Substitutions at the interface between an antibody Fv and a DUF4031 protein

The starting design was an antibody Fv set against a largely helical patch of a DUF4031 domain-containing protein from Pseudomonadota.

Target: MTVYVDNEQIQWRGKLWCHMVADTLPELHEFAQKLGLRRSWFQDHGQYWHYDITVSKRNMALALGAVPGDKRTIVTCAKKLKEEN

Starting design: VH: QVQLQQSGAELARPGASVKLSCKASGYTSTFYIDQWLKQRPGQGLEWIGAIVEVLDEIKFTQKFKDKATLTADKSSTTAYMQLSSLASEDSAVYYCARIFLGDDFRAYWGQGTTLTVSS VL: QAVVTQESALTTSPGETVTLTCRSSTGDVEFLALLNWVQEKPDHLFTGLIGGTRPDTPGVPARFSGSLIGDKAALIITGAQTEDEAIYFCALLSNMRFVFGGGTKLTVL

Predicted structure:
């Protein structure tokens, strides 16, 4: 059971954003709550289910046990979250 | 201006328990990680465990899982470590260090507490 | 599991610029923001110097700064002073745990 974060740092509305996924939805939502993310921020409108997180929240995630994920890991997890829910 | 004040030196007999404290003063953010570390003479720092009080999360190395108990008192901003079943190898200086999350992750260090276990 | 590697010793002179480096065995440069530099002076006095790459950490002399040089984190002391003679540790915060390097003994002649 692992939470993964990427380091894409996509410029949006004056901030840099990364993606957060996990092996299961319960783990993802529980970890998001630890970071102070709202459940309503969860992105479930496409093929890739995830949270968007700022670089600041990414740093907090790593401090609390999230693991850096490469592109393949992030995409695979995001698709699996949708397929299994 | 954040300062961590640790409790005074302890002298204990084998088999006893002691409870060490680490009190913070100054800036009072509530989102932080407290680290507990051990240093024996001539040795480097050994990580014991950590607690995130606001999340009620605690981690230990396997070596200390049955030796140490970490707690915190949020009303006094004090962290505690209890060491049980003391033996001579527990004689060391014990440090706490506090890392505030969401800022620069700089650690603030206590001055250390010397524990001596002797018969 | 991660190993943090530092120079074992460096020598400098008052007024010189000296650079201490720190590398993780996992190559986790993405944790740079979570890297701490800590000074140990005699009598077990530990002082946190740098968190992340901030160049102007409050309460720390301005001559201390953190940087990234290639795949290594660096502590730069610009204009070293005799009181800077100490052991310097880098500590990586990962999964609630500090992982320490072996420390660099800095001598200031």
């Amino acid at each position: 059971m692992t939470v993964y974060v990427d380091n894409e740092q996509i410029q949006w509305r004056g901030k840099l954003w990364c993606h957060m996924v996990a092996d299961t939805l319960p783990e993802l939502h529980e970890f998001a709550q630890k970071l102070g993310l709202r459940r309503s921020w969860f992105q479930d409108h496409g093929q890739y289910w995830h949270y968007d997180i700022t670089v600041s929240k990414r740093n907090m995630a790593l401090a609390l046990g999230a693991v850096p994920g490469d592109k393949r890991t992030i995409v695979t997890c995001a698709k699996k979250l949708k397929e299994e829910n | 201006q954040v300062q961590l004040q640790q409790s005074g030196a302890e002298l204990a007999r084998p088999g006893a328990s002691v409870k060490l404290s680490c009190k913070a003063s100054g800036y009072t953010s509530t989102f932080y990680i407290d680290q507990w570390l051990k240093q024996r003479p001539g040795q480097g720092l050994e990580w014991i465990g950590a607690i995130v009080e606001v999340l009620d999360e605690i981690k230990f190395t396997q070596k200390f899982k049955d030796k140490a108990t970490l707690t915190a008192d949020k009303s006094s901003t004090t962290a505690y470590m209890q060491l049980s079943s003391l033996a001579s190898e527990d004689s060391a200086v014990y440090y706490c260090a506090r890392i505030f999350l969401g800022d620069d992750f700089r650690a603030y260090w206590g001055q250390g507490t010397t524990l001596t276990v002797s018969s | 599991q991660a190993v943090v590697t530092q120079e074992s010793a460096l020598t400098t002179s008052p007024g010189e610029t000296v650079t201490l480096t720190c590398r993780s065995s996992t190559g986790d440069v993405e944790f740079l923001a979570l890297l701490n530099w800590v000074q140990e002076k005699p009598d077990h006095l530990f002082t946190g110097l740098i968190g992340g790459t901030r160049p102007d950490t409050p309460g720390v002399p301005a001559r201390f700064s953190g940087s990234l040089i290639g795949d290594k984190a660096a502590l730069i002391i610009t204009g070293a002073q005799t009181e800077d003679e100490a052991i310097y540790f880098c500590a990586l915060l990962s999964n609630m745990r500090f992982v320490f390097g072996g420390g660099t003994k800095l001598t200031v002649l």

All structures and binding outcomes were computational predictions, and none was measured by experiment. Residues are numbered sequentially along each chain, without an antibody scheme.

Heavy-chain F31 and F105 lay against target M60, while heavy-chain L55 and light-chain L34, L93 and M96 together covered target L62 to L64. Light-chain N95 and M96 made backbone hydrogen bonds to the same stretch. Salt bridges joined heavy-chain E57 to target K34 and light-chain E30 to target R58. This Fv was the initial working design, the reference from which mutants were made and against which they were judged.

The first mutant combined heavy-chain L55R with light-chain F31Y, L34F and N95P. Among the original residues, heavy-chain L55 had contacted target K34 and L64, and light-chain N95 had bonded to the backbone of target L62 and A63. The modelled interaction became far weaker, and the Fv could not be placed reliably. Proline lacks a backbone NH and may have disrupted the bonding.

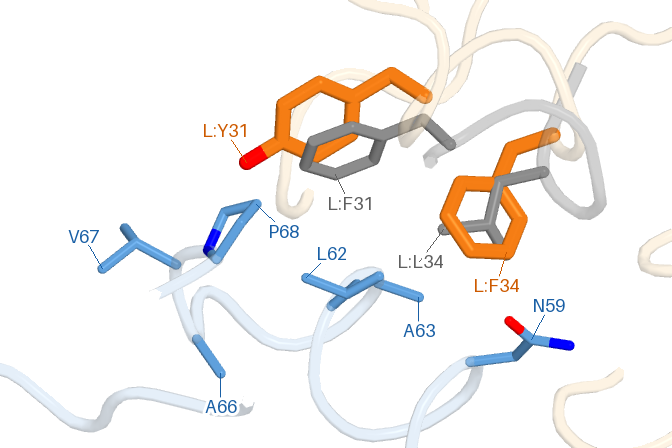
Light-chain L34F and F31Y near target N59, L62, A63 and P68, with old side chains gray, new ones orange and target residues blue. Only one of the repeated predictions is pictured each time, with dashes for its possible hydrogen bonds; only those that persist from model to model count as bonds in the text.

Next came heavy-chain V52W and L55D with light-chain L34V and N95Y. Heavy-chain V52 had grazed target L64, and light-chain L34 had spanned target N59, L62 and A63. The predicted interaction weakened greatly. Although the tryptophan and aspartate both engaged target K34, light-chain V34 reached only target N59, and light-chain Y95 lost the backbone bonds. These losses probably outweighed the gains.

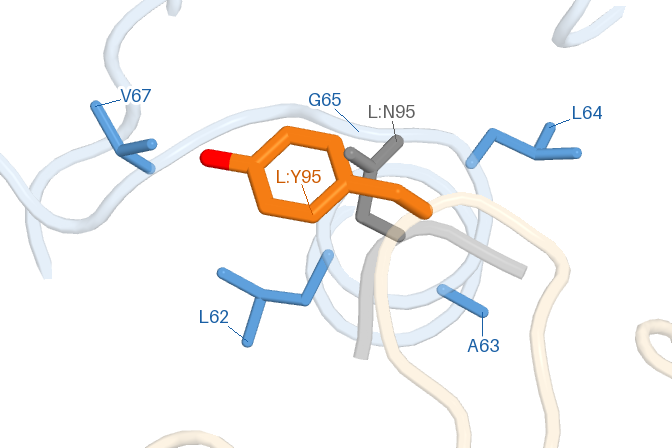
Light-chain N95Y beside target L62 to G65.

Heavy-chain F31L was then tried with light-chain F31L, A33P and D56R. The heavy-chain phenylalanine had met target M60, and its light-chain counterpart target L62 and P68. The modelled interaction was essentially unchanged, and the mutant was not retained. The leucines kept only the contact with target L62, while heavy-chain L101 gained target L64, suggesting that neither ring was essential.

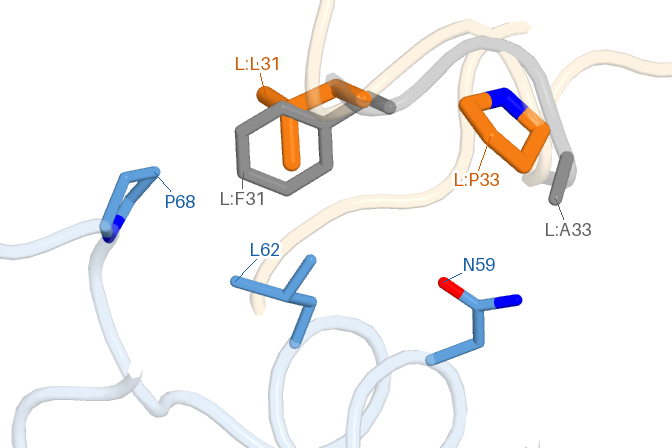
Light-chain F31L and A33P with target N59, L62 and P68.

Heavy-chain F31D, V52F and E57D accompanied light-chain M96A. The glutamate had paired with target K34, and the methionine had rested on target L64. A much weaker interaction was predicted. The new phenylalanine reached target M60 and L64, but heavy-chain D57 made no salt bridge, perhaps being too short. The alanine kept only its backbone bond, and light-chain N95 lost its bond to target L62.

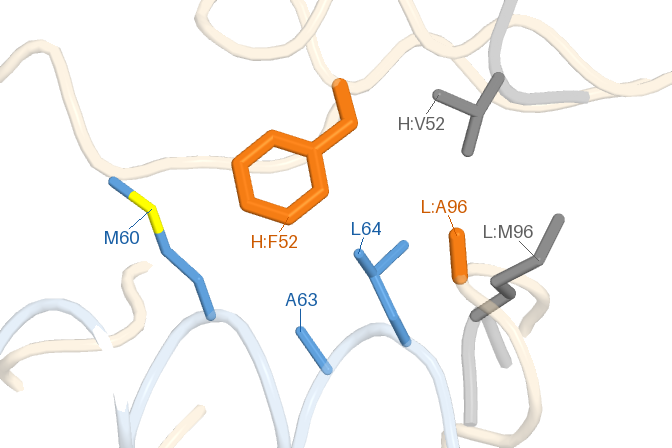
Light-chain M96A and heavy-chain V52F with target M60, A63 and L64.

Heavy-chain L101F and F105W, with light-chain N95Y and M96W, enlarged residues lying along target N59, M60 and L62 to G65. The computed interaction weakened sharply, leaving no dependable pose. The added bulk may have prevented the close approach that backbone bonds require.

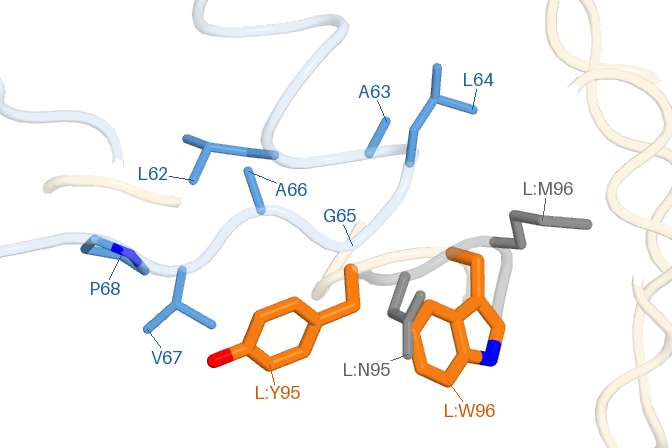
Light-chain N95Y and M96W along target L62 to P68.

Another mutant carried heavy-chain G102V and light-chain L34A, L93F and N95T. The glycine had skirted target M60, and all three light-chain residues had contacted target A63. The modelled interaction was far weaker. Its geometry was uncertain, so a spoiled fit around that alanine is only a possibility.

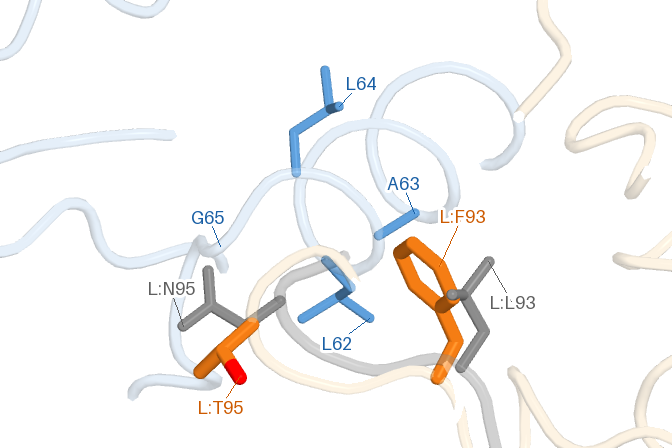
Light-chain N95T and L93F near target L62 to G65.

Heavy-chain I33D was combined with light-chain F31P, A33I and S94F. Of the replaced residues, only the phenylalanine had made substantial contact, with target L62 and P68. Predicted binding fell steeply, and no trustworthy arrangement emerged. A charge near nonpolar target A63, or a loop distorted by proline, could have been responsible.

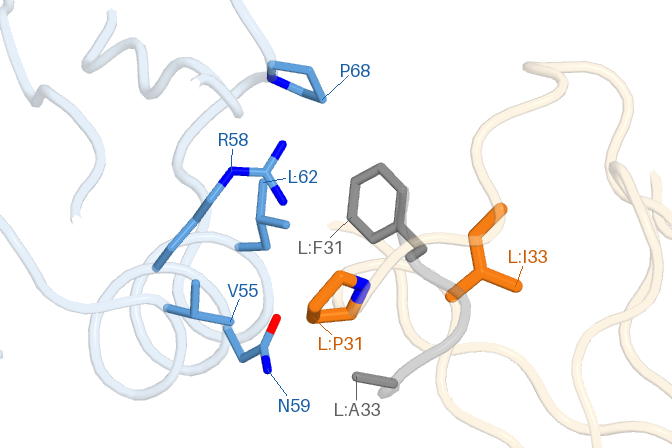
Light-chain F31P and A33I, laid onto the working design's pose, near target R58, N59, L62 and P68.

Heavy-chain F31Q and V52L came with light-chain L34I and L93F. The heavy-chain phenylalanine had covered target M60, and both light-chain leucines had met target A63. The substitutions greatly weakened the modelled interaction. The isoleucine no longer reached target A63, and heavy-chain L55 and light-chain M96 both lost their hold on target L64, suggesting that the Fv had shifted.

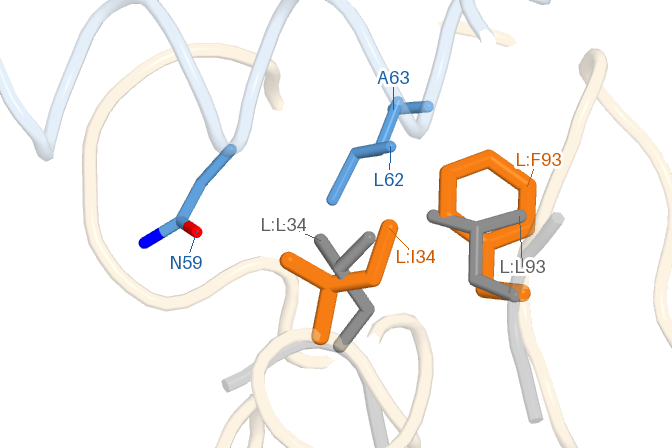
Light-chain L34I and L93F with target N59, L62 and A63.

Heavy-chain G102F and light-chain A33Y, L34Y and N95S followed. The glycine and alanine had brushed target M60 and N59 respectively, while the others had held target L62 and A63. The computed interaction was much weaker, with no credible placement. There may have been too little room for the new rings.

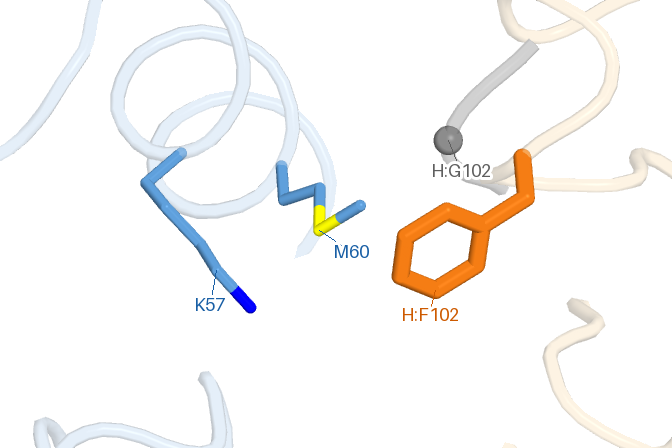
Heavy-chain G102F, laid onto the working design's pose, near target K57 and M60.

Heavy-chain F31L, D56G and F105Y were joined by light-chain S94L. Heavy-chain F105 had lain against target N59 and M60, whereas the serine had only skimmed target L62 and A63. The modelled interaction became stronger, and this mutant became the working design. The tyrosine kept target N59 and hydrogen-bonded to the backbone of target M60. Light-chain L94 settled against target L62, and heavy-chain L31 maintained contact with target M60. The added hydroxyl and nonpolar contact plausibly helped, although neither was tested alone.

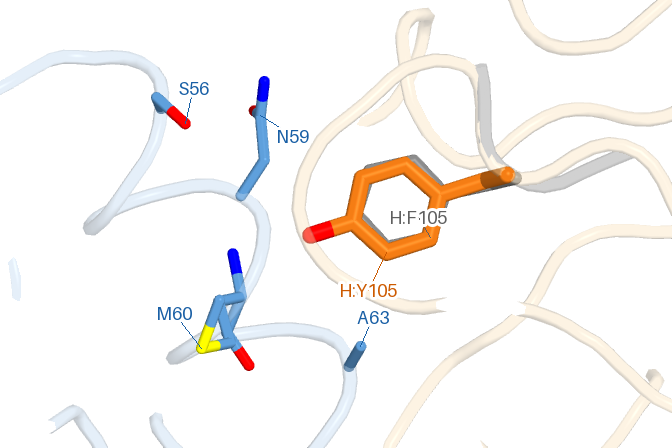
Heavy-chain F105Y with target S56, N59, M60 and A63.

The next substitutions were heavy-chain G102N and light-chain D28S, R54T and F98L. Only the glycine had touched the target, lightly, at M60. The predicted interaction strengthened, and all four were carried forward. None of the new residues made a persistent target contact, so the contacts do not explain the gain.

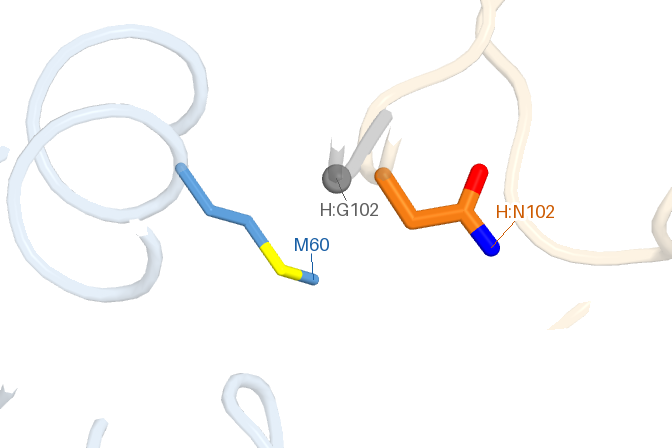
Heavy-chain G102N near target M60.

Heavy-chain E57L, I58T and Y105P were tested with light-chain F31L. The glutamate had paired with target K34, and the tyrosine had bonded to target M60. The result was a far weaker modelled interaction. Heavy-chain L57 lay against target K34 and L64, but both polar links vanished, as did the bond from light-chain N95 to target L62. New nonpolar contacts apparently could not compensate.

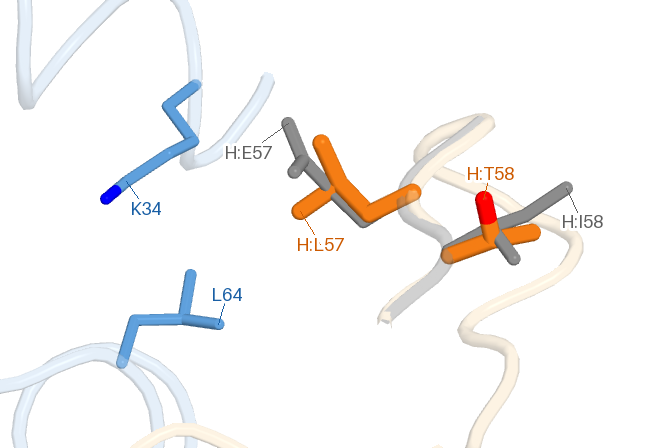
Heavy-chain E57L and I58T near target K34 and L64, with the working design laid onto the mutant's pose.

Heavy-chain I99V and N102H accompanied light-chain D56Q and L94T. Only the leucine had made steady contact, with target L62. The computed interaction weakened. The smaller, more polar threonine merely grazed target L62 and A63, consistent with a useful role for the leucine.

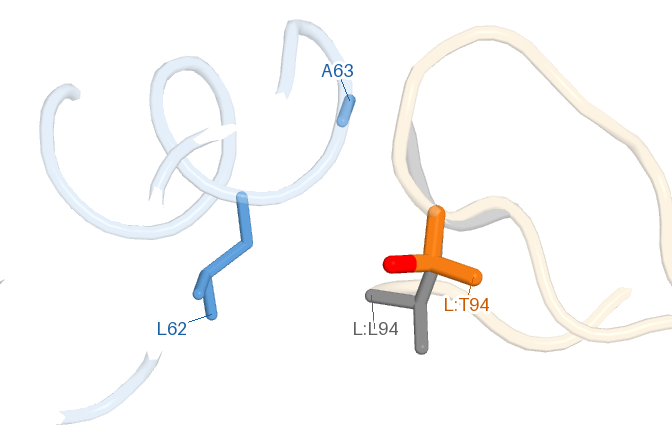
Light-chain L94T beside target L62 and A63.

The heavy-chain reversions L31F and Y105F were combined with light-chain F31L and N95I. Both heavy-chain residues had engaged target M60, and both light-chain residues target L62. Modelled binding became much weaker. Heavy-chain F105 lacked the bond to target M60, and light-chain I95 kept the backbone bond to target L62 but lost that to A63. Both losses may have contributed.

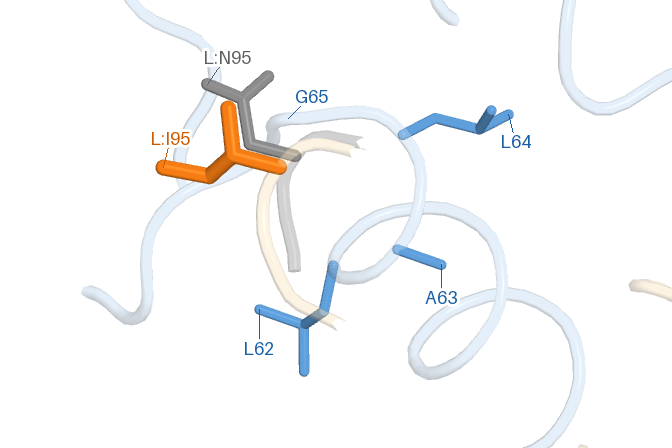
Light-chain N95I alongside target L62 to G65.

Heavy-chain V52T, L55D, E57D and Y105N altered the group facing target K34 and L64, along with the tyrosine at target N59 and M60. A weaker interaction was predicted. Heavy-chain D55 took over the salt bridge to target K34 but did not cover L64, and the asparagine made no lasting contact. Preserving the charge pair seemed insufficient.

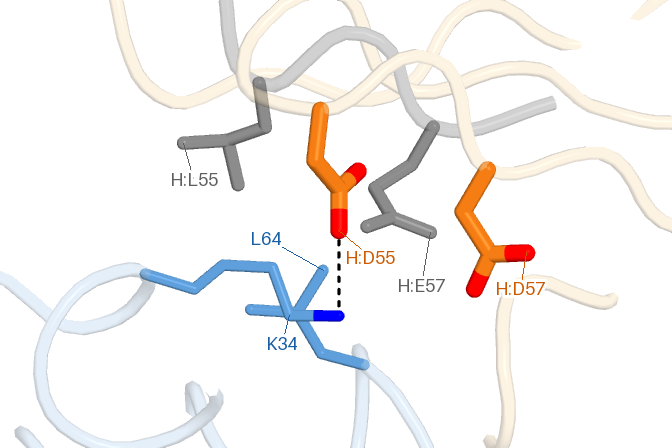
Heavy-chain L55D and E57D with target K34 and L64.

Heavy-chain Y105F was also tried with light-chain E30D, A33Q and N95L. The glutamate had met target R58 and P68, while the tyrosine and asparagine had bonded to the target backbone. The modelled interaction weakened greatly. The aspartate kept the salt bridge to target R58, so likelier causes were the loss of those hydrogen bonds and of the contact between light-chain L94 and target L62.

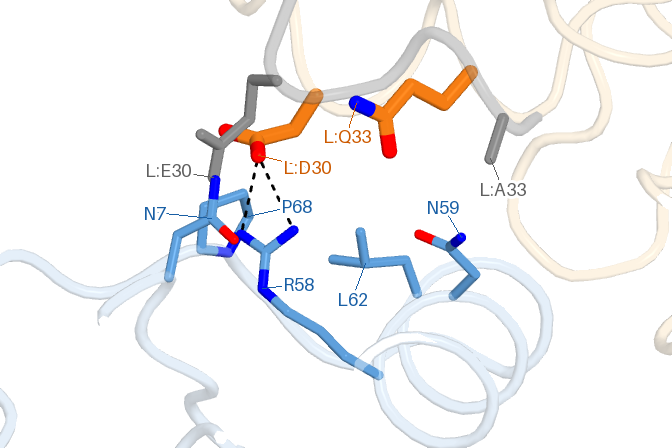
Light-chain E30D and A33Q near target N7, R58, N59 and P68.

The best design thus carried heavy-chain F31L, D56G, G102N and F105Y with light-chain D28S, R54T, S94L and F98L. Its interface was confidently modelled, and its predicted interaction was far stronger than that of the starting design.

Final design: VH: QVQLQQSGAELARPGASVKLSCKASGYTSTLYIDQWLKQRPGQGLEWIGAIVEVLGEIKFTQKFKDKATLTADKSSTTAYMQLSSLASEDSAVYYCARIFLNDDYRAYWGQGTTLTVSS VL: QAVVTQESALTTSPGETVTLTCRSSTGSVEFLALLNWVQEKPDHLFTGLIGGTTPDTPGVPARFSGSLIGDKAALIITGAQTEDEAIYFCALLLNMRLVFGGGTKLTVL

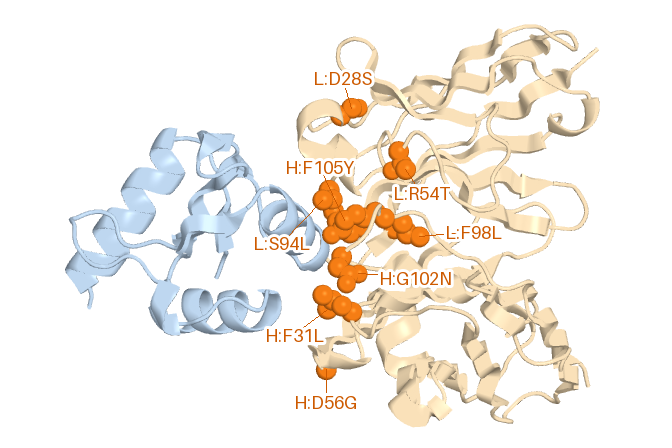
The final complex, with the target pale blue, the Fv pale orange and side chains that differ from the start as orange spheres.

The predictions favor a binder that covers target M60 and L62 to L64 with medium-sized nonpolar side chains: leucines at heavy-chain 31, 55 and 101 and light-chain 34, 93 and 94, and methionine at light-chain 96. They also favor hydrogen bonds to the target backbone, from a tyrosine at heavy-chain 105 and the main chain of light-chain N95 and M96, flanked by acidic residues at heavy-chain 57 and light-chain 30 for target K34 and R58. They argue against crowding this patch with additional rings or replacing light-chain L34 or N95, since every mutant altered at either position had a far weaker modelled interaction. Because substitutions always came in groups, each preference remains an inference.